# A helical minibinder against Contactin-1

This site on a fibronectin type-III domain of human Contactin-1 is made largely of strands, where small nonpolar residues and backbone groups lie among charged side chains. A binder has to cover that surface while compensating the polar groups it takes out of water. All structures and effects described here are computational predictions, not measurements.

Target sequence: APTEVGVKVLSSSEISVHWEHVLEKIVESYQIRYWAAHDKEEAANRVQVTSQEYSARLENLLPDTQYFIEVGACNSAGCGPPSDMIEAFTKKAPPS

Starting binder: SRELEEEEADLEELLDILEEAMEEAAREVRERGSKRAERILEILERMYIRAMQMLNRVQKRMRQ

The two are predicted to dock like this:
């Protein structure tokens, strides 16, 4: 599992996620799971990136909302244990 | 608070500086295959993540 994960809130709708690469050669991809705190984890969204990526951008998020984020390393056999869960709040949307 | 706002700004600037350094190191790896640049990039990536974690903690405190 990735041991270090960081998030940077970019806006009211976007969060950037970064992680340390798992150095094992069998890692083929990373899966980022994220969900709003008011939703059930079962409804988590997923983003998949190749093992050469160390970041992902989460888009179309709700404003002023708490999100939980986990990163897992994956291959053809499946995904290993996820990272520790990290939380972040999106920014408030500008007034309409 | 003013202290938290200053910490946030400093960390945001640090992230910008680290991004620039990481871009340069990545270029050296890509263009020259430099093992030194690969090592530097690894260190910078770790520092970047830790700075992001610090920023996240500051921002959570600002919400309280």
């Amino acid at each position: 599992a990735p041991t270090e994960v960081g998030v940077k809130v970019l806006s009211s709708s976007e969060i950037s996620v970064h992680w340390e690469h798992v150095l094992e050669k069998i890692v083929e991809s990373y899966q980022i799971r994220y969900w709003a705190a008011h939703d059930k984890e079962e409804a988590a969204n997923r983003v998949q990136v190749t093992s050469q990526e160390y970041s992902a951008r989460l888009e179309n998020l709700l404003p002023d909302t708490q999100y939980f984020i986990e990163v897992g390393a994956c291959n053809s056999a499946g995904c290993g244990p996820p990272s520790d869960m990290i939380e972040a709040f999106t920014k408030k949307a500008p007034p309409s | 608070s003013r202290e938290l706002e200053e910490e946030e700004a400093d960390l945001e600037e640090l992230l910008d500086i680290l991004e620039e350094a990481m871009e340069e190191a990545a270029r050296e790896v890509r263009e020259r295959g430099s093992k030194r640049a690969e090592r530097i990039l690894e260190i910078l990536e770790r520092m970047y993540i830790r700075a992001m974690q610090m920023l996240n903690r500051v921002q959570k405190r600002m919400r309280q």

The 64-residue binder meets the target mainly through its second helix. Each variant is compared with its parent, the best design up to that point. Residues belong to the binder unless assigned to the target.

## 1. Position 63

Tryptophan goes in place of Arg63, which forms a salt bridge with target Asp64 and rests on target Phe89 at the end of helix 2. Predicted binding remains comparable, and the parent stays. Tryptophan meets both partners, with a hydrogen bond perhaps standing in for the salt bridge.

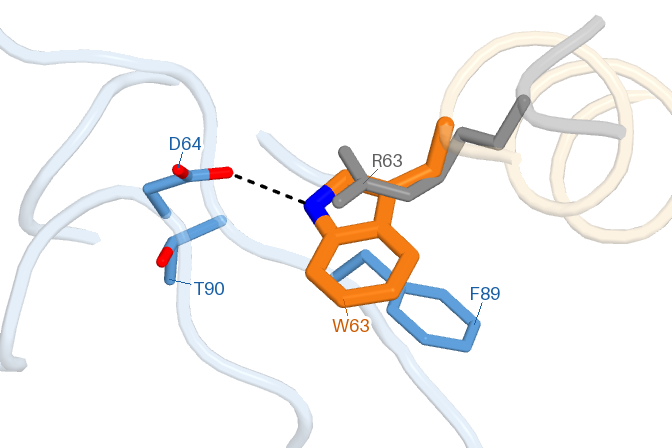
Tryptophan (orange) in place of Arg63 (gray), with target Asp64, Phe89 and Thr90 in blue. In every panel, a dashed line is a polar contact in that particular model; the text goes by what most predictions agree on, which may be fewer bonds.

## 2. Positions 52 and 53

Midway along helix 2, this variant has leucine in place of Met52 and arginine in place of Gln53. Met52 covers target Gly6, Val7, Lys8 and His18, while Gln53 hydrogen-bonds to the target's Glu4 and Val5 backbone. The pair is expected to strengthen the complex, and both changes carry forward.

Leucine covers the same patch, and arginine keeps the backbone bond while forming a salt bridge with target Glu4. Among other shifts, Arg50 pairs with target Glu20. Either shape or charge could contribute, and this variant alone cannot separate them.

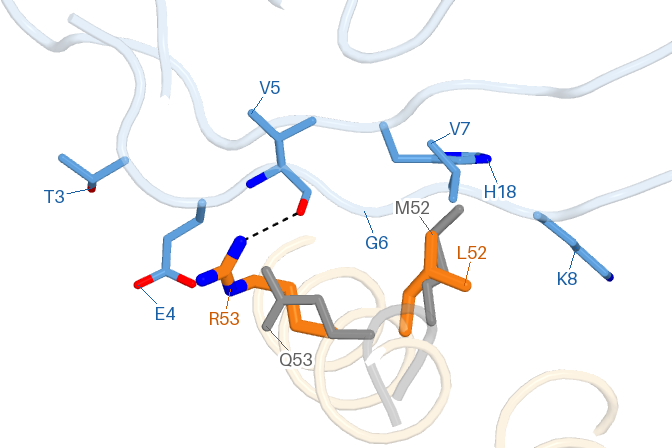
Leucine in place of Met52 and arginine in place of Gln53, with target Thr3 through Lys8 and His18.

## 3. Position 50

Lysine goes in place of Arg50, the helix 2 partner of target Glu20. This variant is predicted to bind about as tightly as the parent and is set aside. Lysine only grazes target Glu4, suggesting that the lost salt bridge matters little.

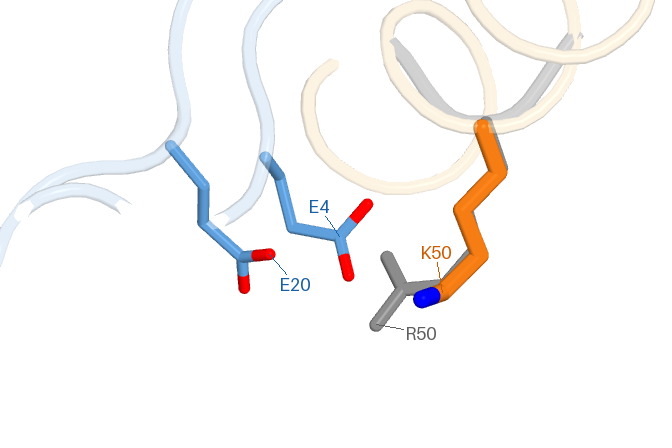
Lysine in place of Arg50, with target Glu4 and Glu20.

## 4. Position 53

Glutamate goes in place of Arg53, which engages the target's Glu4 and Val5 backbone. The modelled interface is less stable, so arginine stays. Both polar links disappear and a negative charge now sits near target Glu4, probably adding repulsion to the loss.

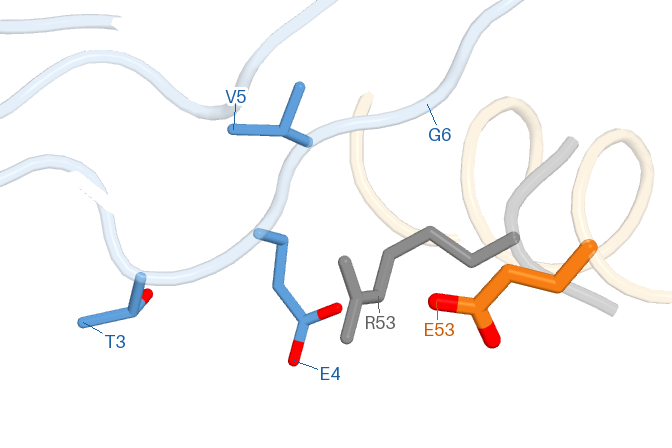
Glutamate in place of Arg53, with target Thr3 through Gly6.

## 5. Position 60

Late in helix 2, valine goes in place of Lys60, which only brushes target Glu87 in the parent. Predicted binding goes up sharply, and this variant becomes the parent.

Valine settles against target Glu87, Asn56 regains a hydrogen bond to that residue's backbone, and Arg63 recovers its salt bridge with target Asp64. A compact nonpolar side chain may seat this end of the helix better than flexible lysine, outweighing contacts lost farther along.

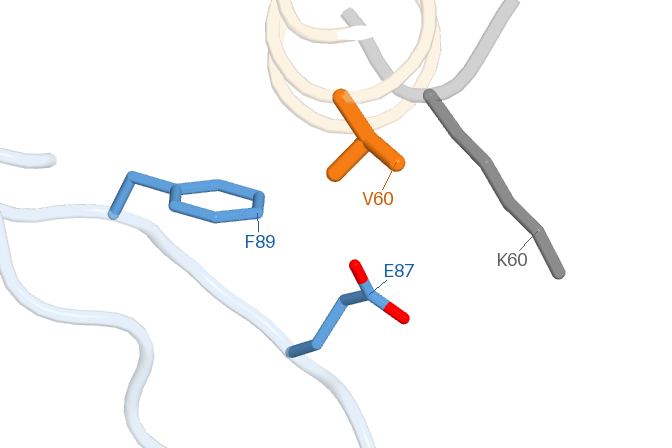
Valine in place of Lys60, with target Glu87 and Phe89.

## 6. Position 28

Arginine goes in place of Glu28, a helix 1 residue with no lasting target contact. Once it is introduced, the binder is predicted to be neither tighter nor weaker, and the parent stands. Arginine also stays off the target, which likely explains the tolerance.

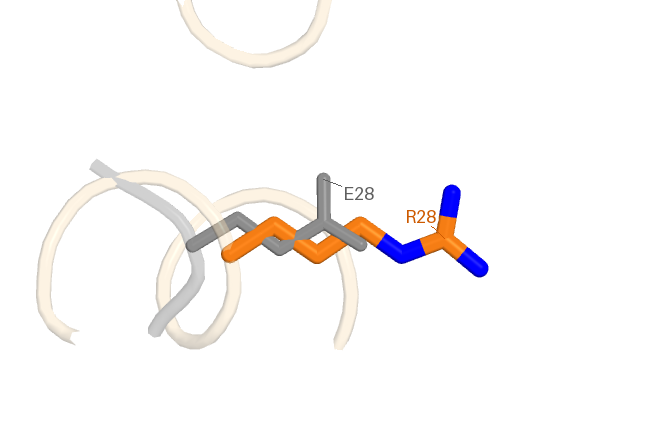
Arginine in place of Glu28, with no target residue near enough to draw.

## 7. Positions 48 and 49

Helix 2 receives phenylalanine in place of Tyr48 and tyrosine in place of Ile49. Both original residues touch target His18, and Ile49 also meets target Glu4, Trp19 and Glu20. Computed binding deteriorates greatly, and neither change is kept.

Phe48 still touches target His18. Tyr49 bonds to the target's Trp19 backbone but leaves its Glu4, while Leu52 loses target Val7 and Arg53 loses target Val5. The larger ring at 49 may displace its neighbours, though neither change is tested alone.

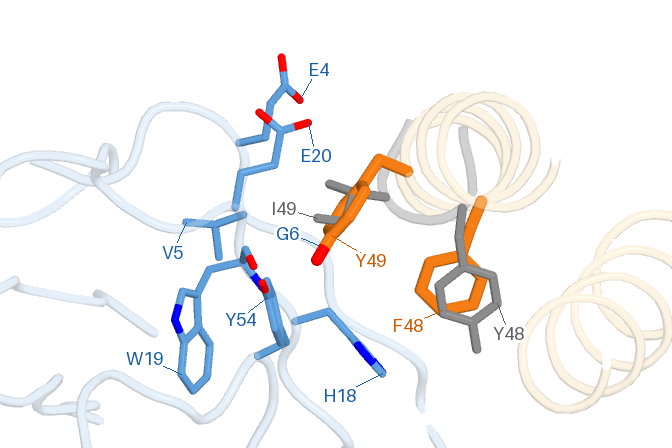
Phenylalanine in place of Tyr48 and tyrosine in place of Ile49, with target residues including His18, Trp19 and Glu20.

## 8. Position 52

Methionine returns in place of Leu52, over target Gly6, Val7, Lys8 and His18. This is expected to weaken the complex, so leucine stays. The partners are unchanged and do not explain the difference, although leucine's lower flexibility might.

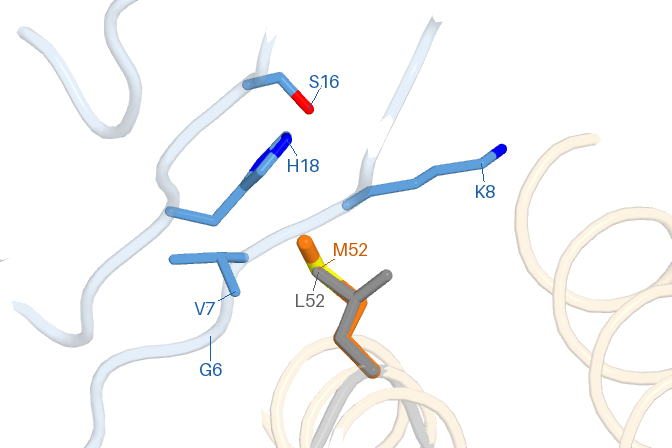
Methionine in place of Leu52, with target Gly6, Val7, Lys8, Ser16 and His18.

## 9. Position 56

Aspartate goes in place of Asn56, which lies against target Val7 and Ile86 and hydrogen-bonds to the target's Glu87 backbone. This helix 2 variant is predicted to bind far less tightly than the parent and is dropped.

Aspartate finds no steady partner, the binder shifts, and Arg53 and Val60 lose contacts. Its side chain cannot donate a hydrogen bond as asparagine's does, and its charge is probably costly to bury.

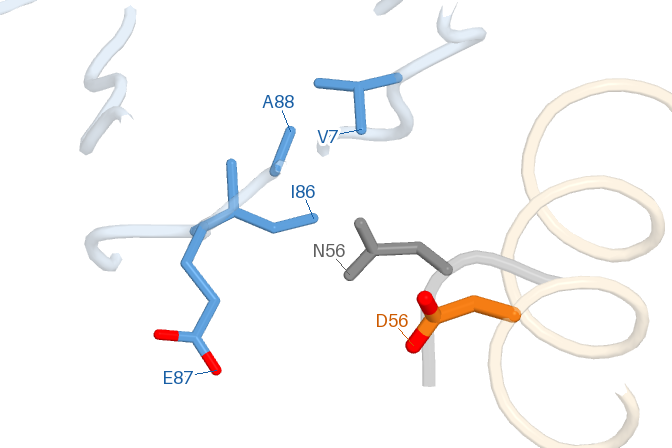
Aspartate in place of Asn56, with target Val7, Ile86, Glu87 and Ala88.

## 10. Positions 48 and 56

This variant has glutamine in place of Tyr48, which leans on target His18, and valine in place of Asn56, which bonds to the target's Glu87 backbone. The modelled interface is much less stable, and the parent stays. Glutamine hardly reaches target His18, and valine touches target Glu87 without the hydrogen bond. Either loss could be responsible.

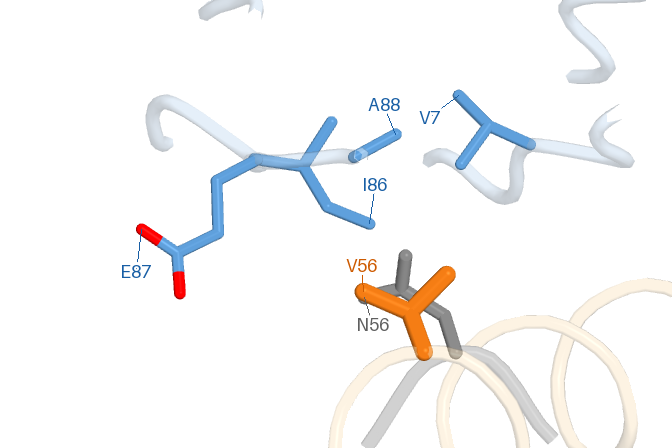
Valine in place of Asn56, with target Val7, Ile86, Glu87 and Ala88.

## 11. Positions 9 and 35

Glutamate goes in place of both Ala9 in helix 1 and Lys35 in helix 2, neither a steady contact. Predicted binding stays put, and the changes are not kept. The new residues also lack target partners, so their charge probably matters little.

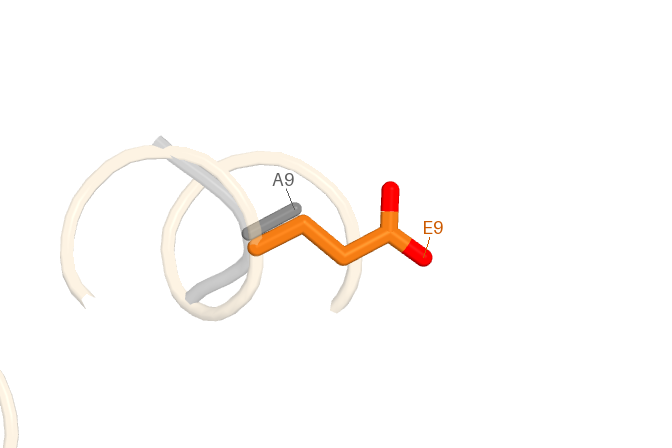
Glutamate in place of Ala9, with no target residue near enough to draw.

## 12. Position 46

Valine goes in place of Arg46, which reaches from helix 2 to rest on target Glu20. The binder becomes neither tighter nor weaker in the prediction, and the parent stands. Valine scarcely meets that glutamate, so the contact appears dispensable.

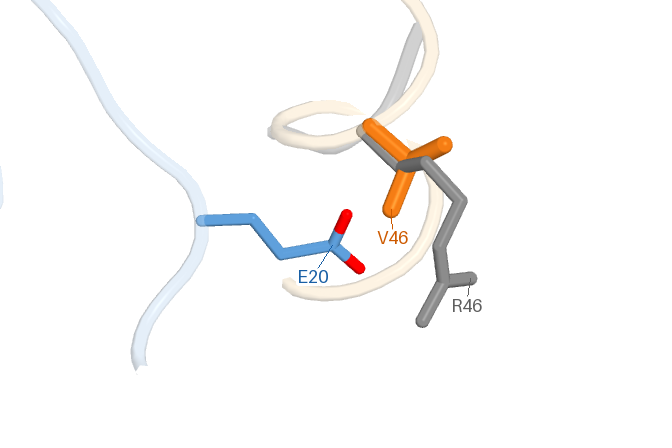
Valine in place of Arg46, with target Glu20.

## 13. Position 53

Phenylalanine goes in place of Arg53, the partner of target Glu4 and Val5. Predicted binding deteriorates steeply, so arginine remains. The ring lies on target Ile86 instead, apparently a poor trade for a salt bridge and a backbone hydrogen bond, even though Arg50 picks up target Glu4.

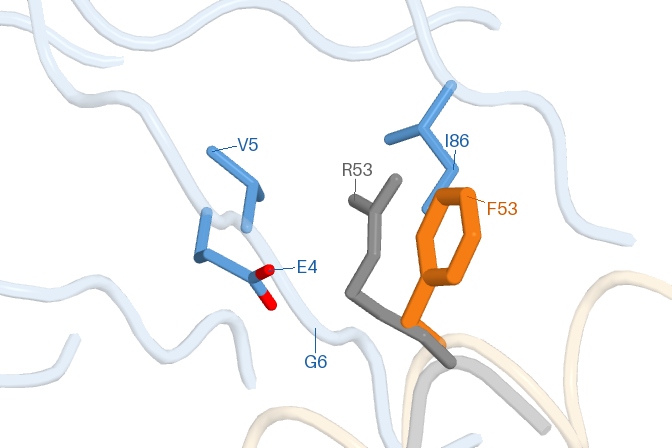
Phenylalanine in place of Arg53, with target Glu4, Val5, Gly6 and Ile86.

## 14. Positions 45 and 52

Helix 2 takes aspartate in place of Glu45, which skims target Tyr54, and methionine in place of Leu52, which covers the patch around target Val7. The pair is expected to weaken the complex and is dropped. Contacts stay the same, but methionine alone is already unfavorable and could account for the result.

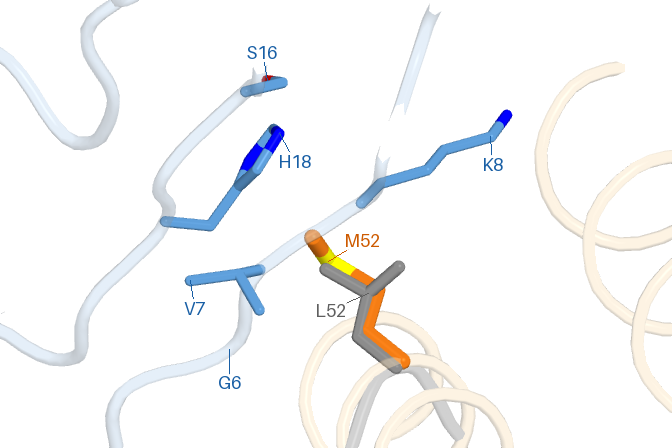
Methionine in place of Leu52, with target Gly6 through Lys8, Ser16 and His18.

## 15. Positions 19 and 53

Tyrosine goes in place of Glu19 on helix 1, and threonine in place of Arg53. The original residues form salt bridges with target Lys8 and Glu4, respectively. This variant is computed to bind far less tightly than the parent, which stays.

Tyrosine has no steady partner, and threonine only grazes target Val5. Losing both bridges and the backbone bond is the likely cause, though each change's share is unknown.

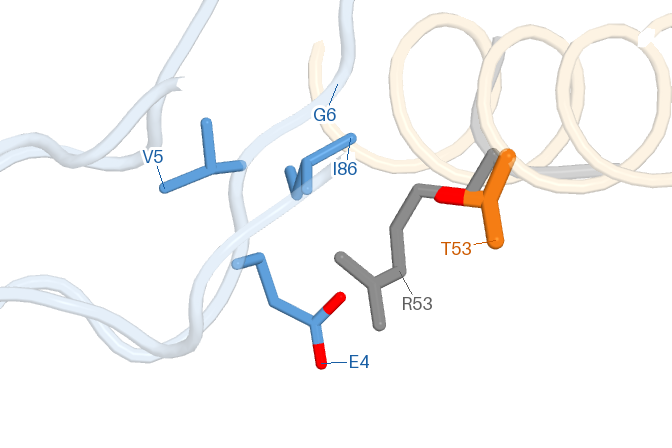
Threonine in place of Arg53, with target Glu4, Val5, Gly6 and Ile86.

## 16. Positions 53 and 60

This variant combines threonine in place of Arg53, which holds target Glu4 and Val5, with histidine in place of Val60, which sits on target Glu87. The predicted interface is far less stable, and neither change carries forward.

Threonine again falls short, histidine makes no lasting contact, and Asn56 moves its backbone bond from target Glu87 to target Val7. Two attachment points seem to loosen together.

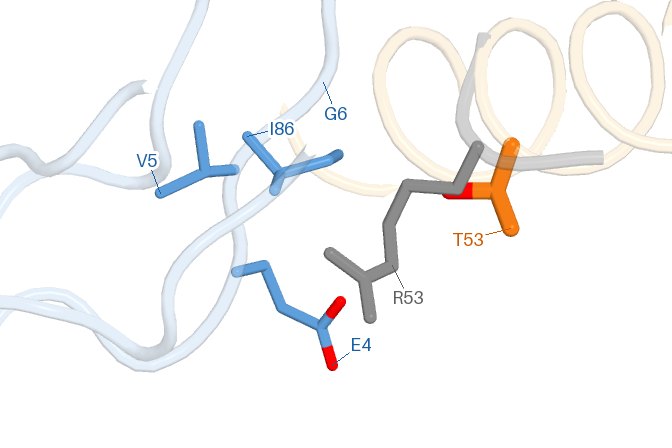
Threonine in place of Arg53, beside target Glu4 through Gly6 and Ile86.

## 17. Position 45

Arginine goes in place of Glu45, which makes only glancing contact with target Tyr54. Predicted binding goes up, and the change is kept. Arginine lies against this loop tyrosine and hydrogen-bonds to it, plausibly thanks to its longer reach and flat guanidinium group.

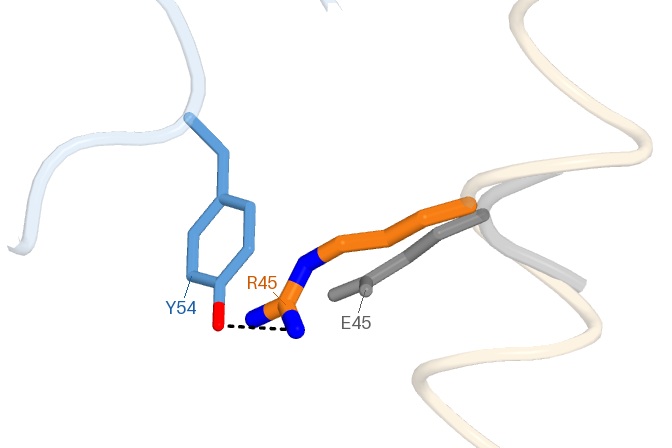
Arginine in place of Glu45, with target Tyr54.

## What the predictions favor

Variant 17 is the best design overall. It carries Arg45, Leu52, Arg53 and Val60 and is predicted to bind far better than the start, with a confidently modelled interface.

Final binder: SRELEEEEADLEELLDILEEAMEEAAREVRERGSKRAERILEILRRMYIRALRMLNRVQVRMRQ

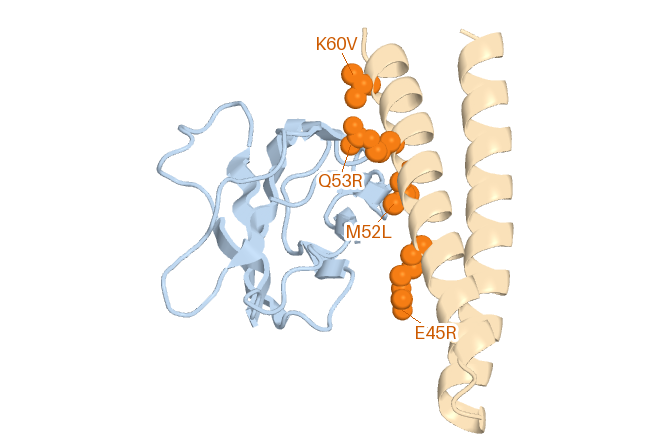
The final complex, with the target pale blue, the binder pale orange and side chains that differ from the start as orange spheres.

The predictions favor one helix face that combines aliphatic packing with hydrogen bonds to the target's backbone. Arg53 serves the target's Glu4 and Val5 backbone, while the neutral amide of Asn56 serves its Glu87 backbone. Leucine at 52 suits the patch around target Val7, and compact valine at 60 gives the largest predicted gain. Arginine at 45 extends the interface to target Tyr54. Tyr48, Ile49 and Glu19 are worth retaining, though their evidence comes only from combined changes.

The predictions disfavor acids at 53 or 56, phenylalanine at 53 and methionine at 52. Tyrosine at 49, threonine at 53, valine at 56 and histidine at 60 are suspect but never isolated. Positions 9, 28, 35, 46, 50 and 63 tolerate the changes tried and appear to offer the most freedom.